Tuning a minibinder against a Pseudomonas DUF2599 protein

The starting design is a helical minibinder of 78 residues, modeled with its first and third helices against a DUF2599 domain-containing protein from Pseudomonas. Structures and binding outcomes here are all predictions, drawn from computed models rather than measurements.

Target: MGIGKAILFCSALVFVSANASSDDQPQANAAATPRFDFVTPACDRYFLSAIWRFDTGPKLWSLSLVPTPCTRSLRGQRTSTGLAIDEVIRDQSGNVHWLEGNNTRGMRDQIICHLDKLTTKDTWNVEPGRPDVGYEETVKRDCNP

Starting design: SEDQEELRENIIKGLELVEEAMAQPVATDEERKKLRKMLRELRKLLKNPNDKEKFKKIIRRYRKVLERVEARAAAAAA

Folding the sequences together gives this model.
């Protein structure tokens, strides 16, 4: 069984600075480590749904996200916000509309903007076809640059 | 650069998307022929990933073929 299957990586990012499980205290009280799965997720799941639709207003393909209540409570918690965005990228960045837009940085900024500024909207709509203008300008344009 | 690295990763995801579509039993021979062209175009771009607009144009050119194969696969699974 010669194997060397996909061993990768995972250790790299988080381990670098993360919490080396260095103490006898239980980090374990939260459990798990490796790592980043336990980077201590704030939520079991960040979005209830993620649906692509063509929005005839701006004439752009839009990813309509419905956040969980847990995700809506994350405002101001930047590590946990990163985990919510990682879930979206993992699940959606291979979609043909995401790839055609080729704008993961802009998508990240739109999602963060909704989490920070439009937290209570029922659906957070984000469009890869919008320009990549940075977070500050994204916020000035009401999350729709 | 960071932009080149992001583009490289997206081209790789595009290659994966095409390979998955070509692997569908329901894909027709004509569709597979078009998807092989898409693979060649993406592989060529991957050698020097510096043309984001060309990547977007390739995805746009073949989007309908990808959507047709996916829809047929979904219908067959129902």
């Amino acid at each position: 069984m010669g194997i060397g299957k996909a061993i990768l990586f995972c250790s790299a990012l988080v381990f670098v600075s993360a919490n080396a499980s260095s103490d006898d205290q239980p980090q374990a009280n939260a459990a798990a480590t490796p790592r980043f799965d336990f980077v201590t997720p704030a939520c079991d799941r960040y979005f209830l749904s993620a649906i692509w639709r063509f929005d005839t207003g701006p004439k752009l393909w839009s990813l309509s996200l419905v956040p969980t209540p847990c995700t809506r409570s994350l405002r101001g918690q930047r590590t946990s916000t990163g985990l919510a965005i990682d879930e979206v990228i993992r699940d959606q960045s291979g979609n043909v509309h995401w790839l055609e837009g080729n704008n993961t940085r802009g998508m990240r900024d739109q999602i963060i903007c909704h989490l920070d500024k439009l937290t209570t909207k029922d659906t957070w709509n984000v469009e890869p076809g919008r320009p990549d203008v940075g977070y500050e300008e994204t916020v000035k344009r009401d999350c729709n640059p | 650069s960071e932009d080149q690295e992001e583009l490289r990763e997206n081209i790789i995801k595009g290659l994966e998307l095409v390979e998955e579509a070509m692997a569908q039993p329901v894909a027709t021979d004509e569709e597979r022929k078009k998807l092989r062209k898409m693979l060649r175009e993406l592989r060529k771009l991957l050698k020097n990933p510096n043309d984001k607009e060309k990547f977007k144009k390739i995805i746009r050119r073949y989007r309908k073929v990808l959507e047709r194969v996916e829809a047929r696969a979904a219908a067959a699974a129902a």

From the binder's first helix, Asp3 forms a salt bridge with target Arg105, Asn10 and Lys13 hydrogen-bond to Asn102 and Ser93 while flanking Leu99, and Leu17 rests on Val96. From its third helix, Phe55 and Ile59 cover target Leu99, Lys52 and Lys56 meet Asn102, and Arg60 and Arg63 pair with Glu100.

Each step makes one or more swaps in the binder and is compared with the parent sequence, the best design so far.

Does I59M make this a better binder?

Result: Yes, a far better one, by prediction. Like isoleucine, Met59 lies against target Leu99 and Glu100, but its longer, unbranched side chain may fit them more comfortably. Binder Glu6 now packs against Thr104 and Tyr62 against Val96, while Lys52 loses its hydrogen bond to the Asn102 backbone. I59M enters the parent sequence.

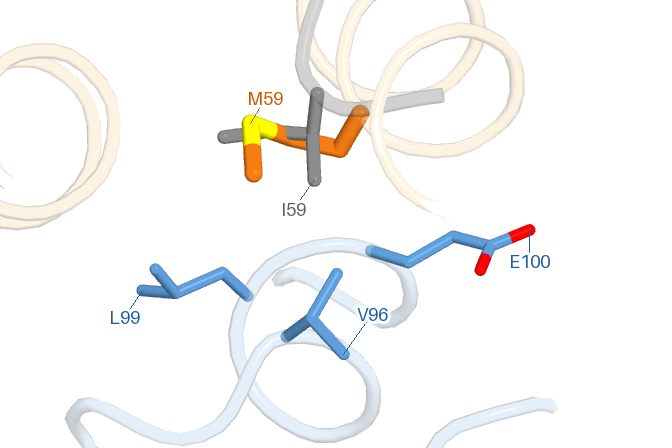
I59M beside target Val96, Leu99 and Glu100, with the old side chain gray, the new one orange and target residues blue. The close-ups each come from a single predicted structure, whose polar contacts are dashed; the description keeps to bonds found in a majority of the models.

Is E20A favorable or unfavorable for binding?

Result: Unfavorable, in the model. Neither residue at this first-helix position keeps a steady hold on the target, so the effect is probably indirect. Binder Glu6 leaves Thr104 and Tyr62 leaves Val96, though Met59 reaches Val96 and Glu67 hydrogen-bonds to His97. Glu20 stays.

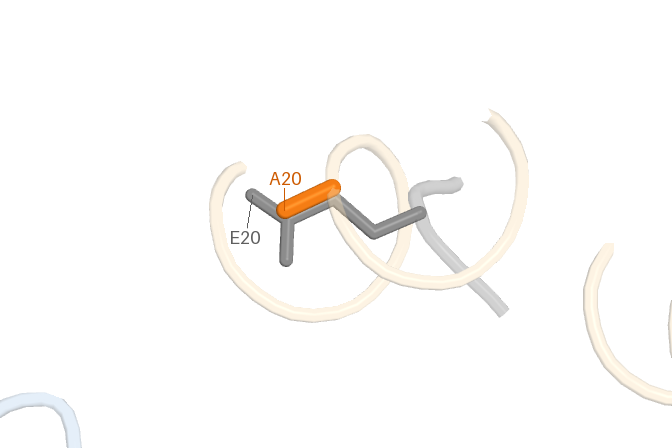
E20A, with no target residue near enough to draw.

How does G14H+R60T+Y62E alter the interaction with the target?

Result: The predicted interaction is greatly diminished, and the binder cannot be placed with confidence. The swaps put bulk beside target Leu99, remove Arg60's salt bridge to Glu100, and turn the ring lying on Val96 into an acid. Any of these could be responsible, and none is kept.

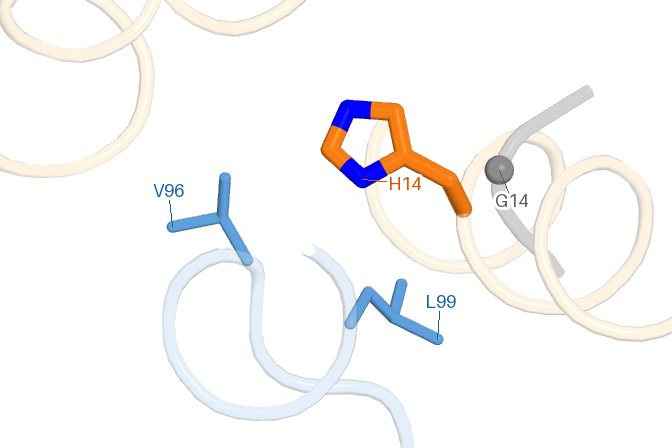
G14H near target Val96 and Leu99.

Does D3N improve the binder?

Result: No, it is predicted to be worse. Asparagine is about the size of aspartate but neutral, so the salt bridge to target Arg105 becomes a hydrogen bond. The charge itself seems to matter at this end of the first helix, and Asp3 remains.

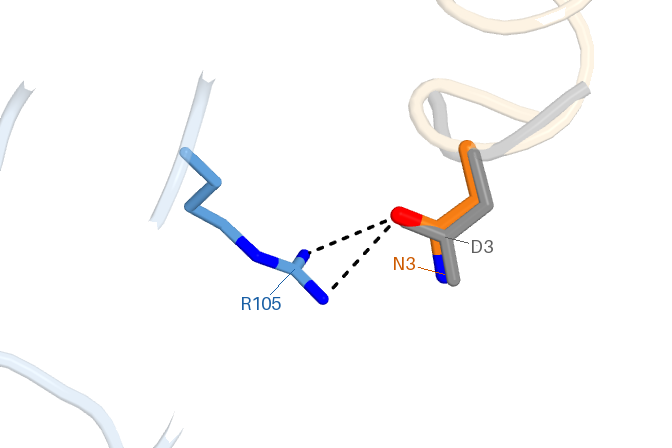
D3N beside target Arg105, with the old binder laid onto the new pose.

Is E16K favorable or unfavorable?

Result: Favorable for modeled binding. The contacts don't explain it, since neither Glu16 nor Lys16 steadily touches the target. Reversing the charge might help through longer-range electrostatics or through the binder's own helix. The parent sequence now carries I59M+E16K.

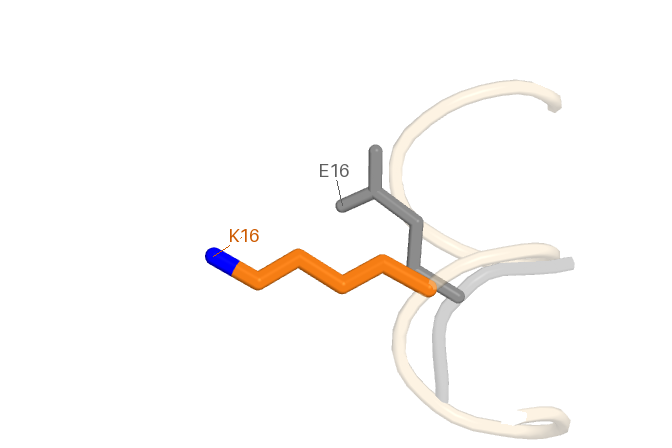
E16K, with no target residue close enough to show.

What does G14A+E20G+M22I do to the interaction?

Result: It is sharply diminished in the prediction. Ala14 only grazes target Leu99, as glycine did, and positions 20 and 22 make no steady target contact before or after. Elsewhere, binder Glu6, Leu17 and Lys56 lose their packing on Thr104, Leu99 and Asn102 respectively, while Glu67 gains a hydrogen bond to His97. The set is dropped, with no single swap to blame.

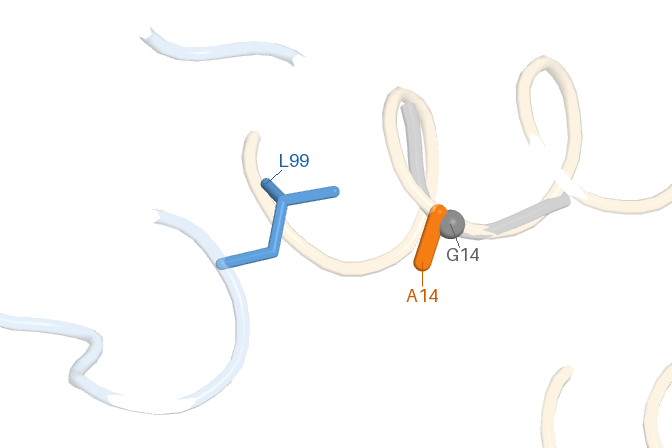
G14A next to target Leu99.

Does K52R make a better binder?

Result: No, the prediction is about the same. Lys52 only brushes target Asn102, whereas arginine packs against it and hydrogen-bonds to the backbone of Gly101 and Asn102. Binder Lys56 also reaches Gly101. Extra bonds to an exposed loop may do little more than replace bonds to water. Lys52 stays.

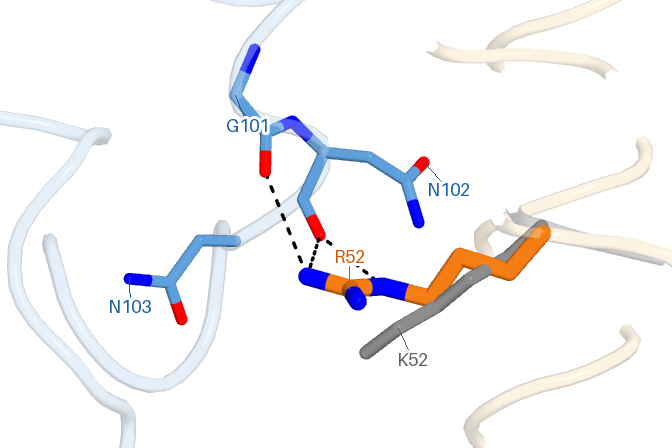
K52R by target Gly101, Asn102 and Asn103, with the old binder overlaid on the new pose.

Is D3E+K56M+Y62Q favorable or unfavorable for binding?

Result: Strongly unfavorable, as computed. Glu3 preserves the salt bridge to target Arg105, but Met56 keeps Asn102 while losing Glu100, and Gln62 gives up the tyrosine's contact with Val96. Binder Leu17 also leaves Leu99, and Glu67 bonds to His97. Thinner cover over the target's helix is a plausible cause, though the swaps can't be separated. The parent sequence stands.

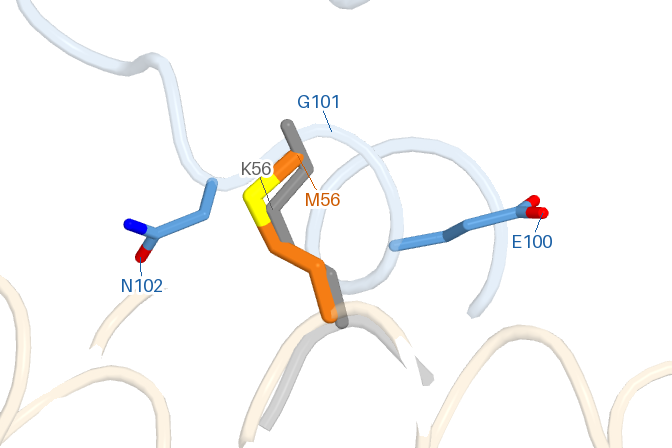
K56M beside target Glu100, Gly101 and Asn102.

How does V65I alter the interaction?

Result: It leaves the predicted interaction essentially unaltered. Both residues are branched and nonpolar, and neither steadily engages the target from this spot on the third helix. Binder Phe55 loses contact with Asn102 at no evident cost. Val65 is retained.

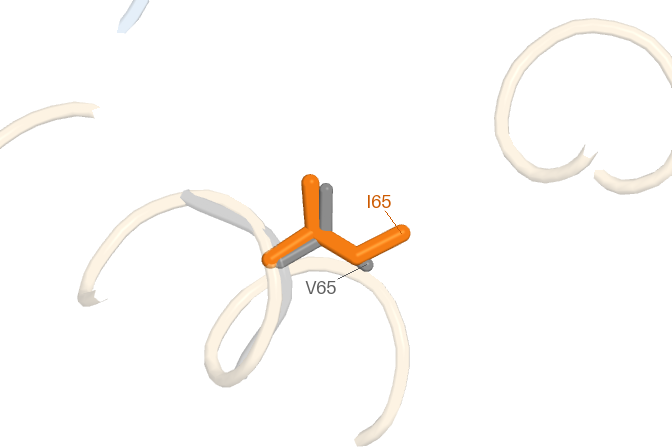
V65I, with the old binder laid onto the new pose and no target residue in drawing range.

Does E20G on its own give a better binder?

Result: No, a far worse one in the model. Position 20 still has no steady target contact, but glycine tends to loosen a helix, which could change how its neighbors sit. Binder Glu6 comes off Thr104, Leu17 off Leu99 and Tyr62 off Val96. New contacts from Met59 and Leu66 to Val96, and from Glu67 to His97, evidently don't compensate. The swap is set aside.

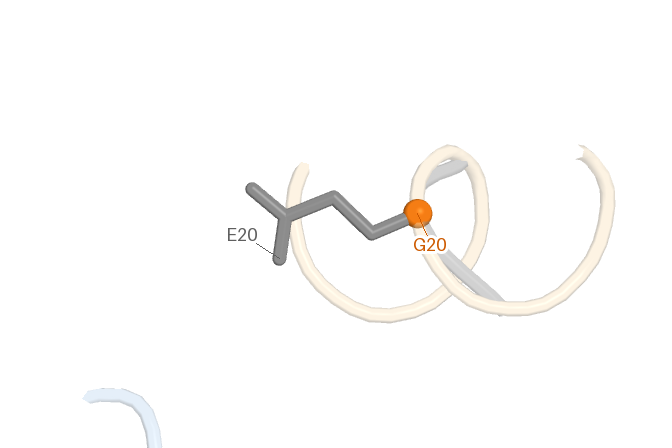
E20G, with the old binder overlaid on the new pose and no target residue near enough to draw.

Is M59R favorable or unfavorable?

Result: Strongly unfavorable by prediction, with no reliable placement of the binder. Arginine might seem a natural partner for target Glu100, but position 59 also lies on Leu99 in the middle of the interface, where a charge would probably be costly to bury. Met59 stays.

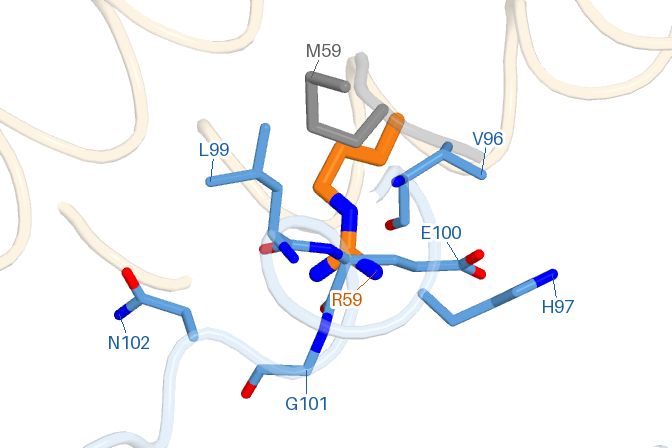
M59R laid onto the earlier design's pose, among target Val96, His97, Leu99, Glu100, Gly101 and Asn102.

How does K13D change the interaction?

Result: The modeled interaction is much diminished. Lys13 lies along target Leu99 and donates a hydrogen bond to Ser93. Aspartate touches Leu99 and Gly94 but loses that bond, and binder Phe55 slips off Asn102. A short acid beside a nonpolar leucine is likely a poor match, so Lys13 is kept.

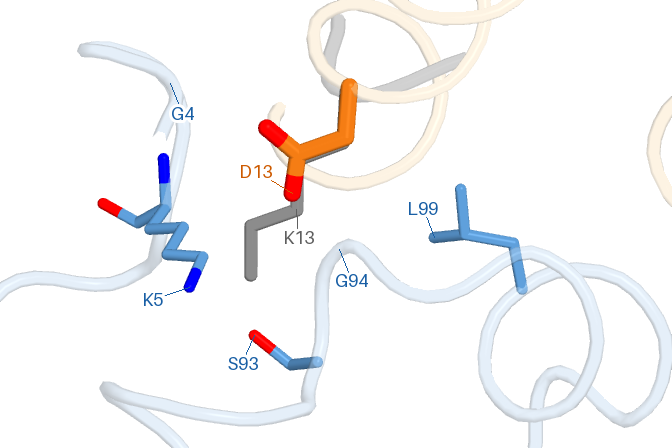
K13D with target Gly4, Lys5, Ser93, Gly94 and Leu99.

Does E2K+D3E+E6R make this a better binder?

Result: No, it is predicted to be far worse. None of the new residues holds the target steadily. Gone are Glu2's light touch on Arg105, Asp3's salt bridge to it, and Glu6's hydrogen bonds to Asn103 and Thr104, although binder Leu66 gains Val96. The added positive charge may repel Arg105, but the swaps share the outcome, and all are discarded.

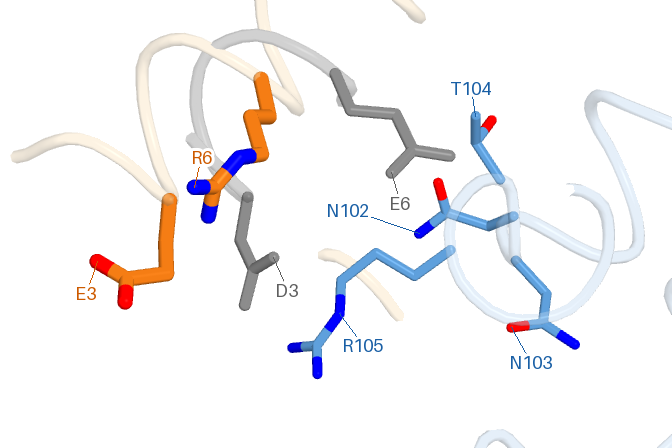
E6R and D3E near target Asn102, Asn103, Thr104 and Arg105.

Is K13A favorable or unfavorable for binding?

Result: Unfavorable, the model says. Alanine still touches target Leu99 but cannot hydrogen-bond to Ser93, which suggests that lysine's amino group contributes. The penalty is smaller than with aspartate, perhaps because no acid is introduced. The parent sequence is unchanged.

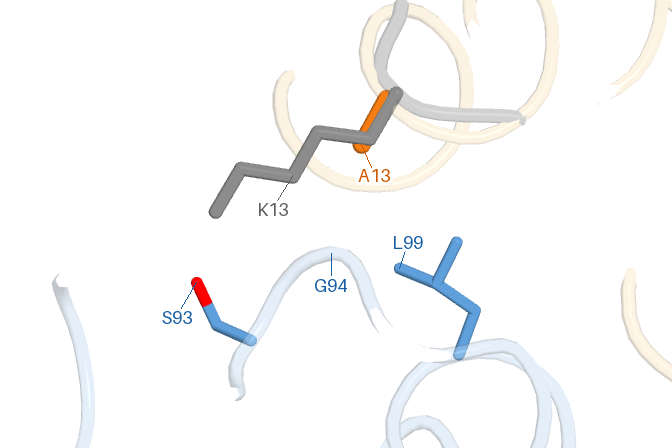
K13A beside target Ser93, Gly94 and Leu99.

How does K13R alter the interaction?

Result: It is diminished in the prediction. Arginine keeps the positive charge and rests against target Ser93 and Leu99, and binder Lys56 picks up Gly101. Yet the hydrogen bond to Ser93 is missing, as it is with alanine and aspartate. Lysine's particular reach and geometry seem to count for more than charge alone, and it stays.

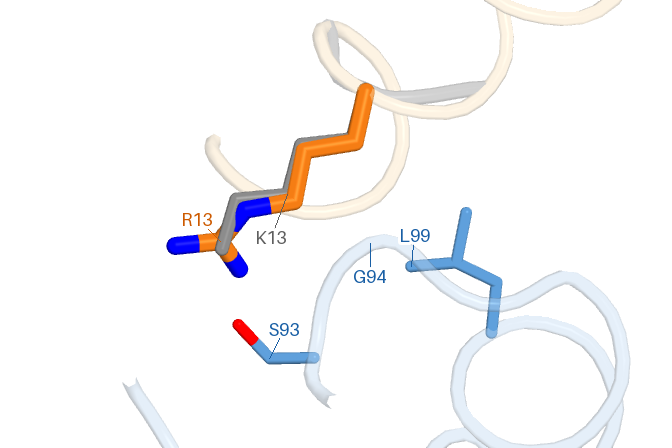
K13R by target Ser93, Gly94 and Leu99, with the old binder laid onto the new pose.

Does M59V improve the binder?

Result: No, modeled binding is far worse. Valine still meets target Leu99 and Glu100, but the binder shifts, with Lys13 touching Gly94 and Glu6 losing its hydrogen bonds and packing at Thr104. Valine, like the original isoleucine, branches close to the backbone and lacks methionine's reach, so this site seems to prefer a long, flexible, uncharged chain. Met59 remains.

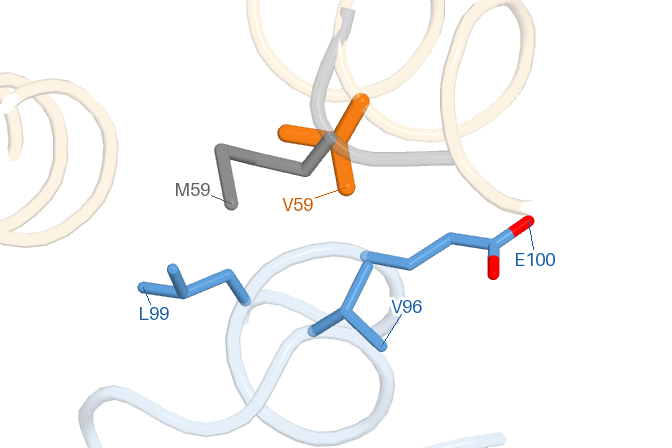
M59V against target Val96, Leu99 and Glu100, with the old binder overlaid on the new pose.

Is G14A+E20G+Y62V favorable or unfavorable?

Result: Favorable for predicted binding. Ala14 skims target Leu99, Gly20 makes no steady contact, and Val62 only grazes Val96, where tyrosine packed. The binder settles differently, bringing Leu66 onto Val96, while Leu17 loses its packing on Leu99 and Arg60 its packing on Glu100.

E20G is strongly unfavorable in the model both alone and with G14A+M22I, so its company matters. A smaller residue at 62 may leave room for the new fit, but Y62V is never tested alone and the credit belongs to the set. All three swaps join the parent sequence.

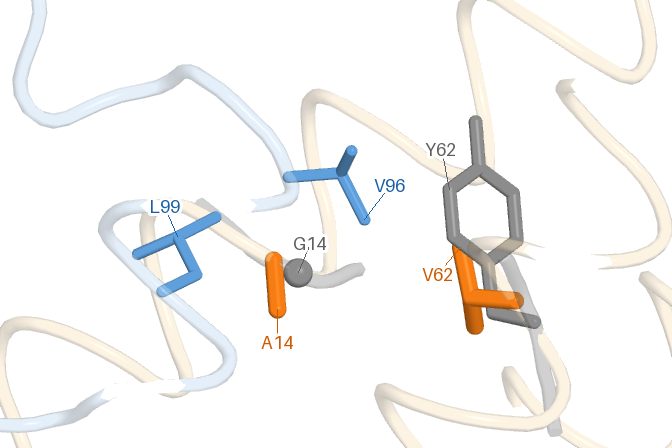
Y62V and G14A near target Val96 and Leu99.

What does E6D do to the interaction?

Result: It leaves the computed interaction about where it was. Glu6 packs against target Thr104 and hydrogen-bonds to its backbone. The shorter aspartate instead forms a salt bridge with Arg105 as the binder shifts, apparently an even trade. Glu6 is kept.

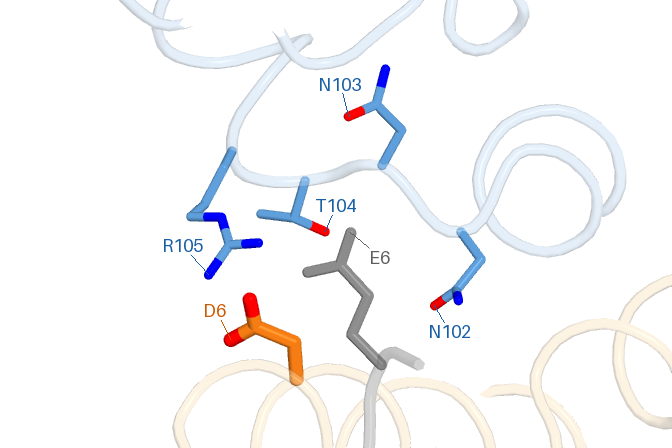
E6D beside target Asn102, Asn103, Thr104 and Arg105.

The best design overall carries G14A+E16K+E20G+I59M+Y62V. It is predicted to bind far better than the start, with a confidently modeled interface.

Final design: SEDQEELRENIIKALKLVEGAMAQPVATDEERKKLRKMLRELRKLLKNPNDKEKFKKIMRRVRKVLERVEARAAAAAA

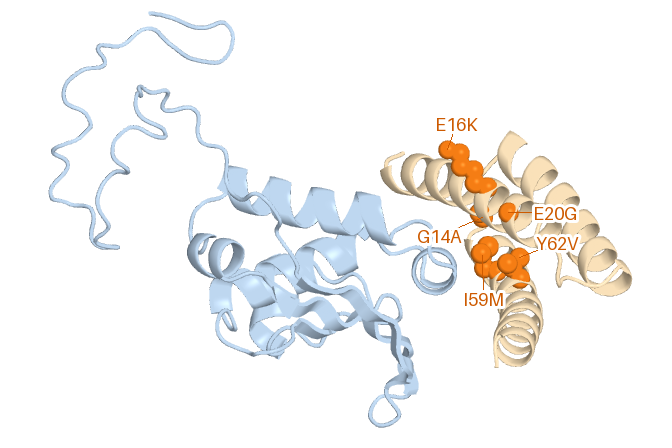
The whole final complex, with the target pale blue, the binder pale orange and side chains that differ from the start as orange spheres.

So what does this target want? The predictions favor nonpolar cover over its Val96 and Leu99, supplied by binder Leu17 and Leu66 on the first, and Phe55 and Met59 on the second. Methionine does best among the residues tried at 59, well ahead of branched isoleucine and valine or charged arginine.

Around that patch, the models favor well-placed polar partners. Binder Lys13 bonds to target Ser93, and alanine, arginine and aspartate all fall short of it. Asn10 bonds to Asn102, and Arg60 and Arg63 pair with Glu100, though none of these is tested alone. Acids at binder positions 2, 3 and 6 meet target Thr104 and Arg105. Either acid serves at 6, while neutralizing position 3 or making this end positive, as in E2K+D3E+E6R, is best avoided.

Finally, the predictions gain nothing from extra hydrogen bonds at binder position 52, yet favor Lys16, which has no steady target contact. They disfavor trimming Glu20 by itself, and favor Gly20 only in the combination with Ala14 and Val62, so those swaps are best carried together.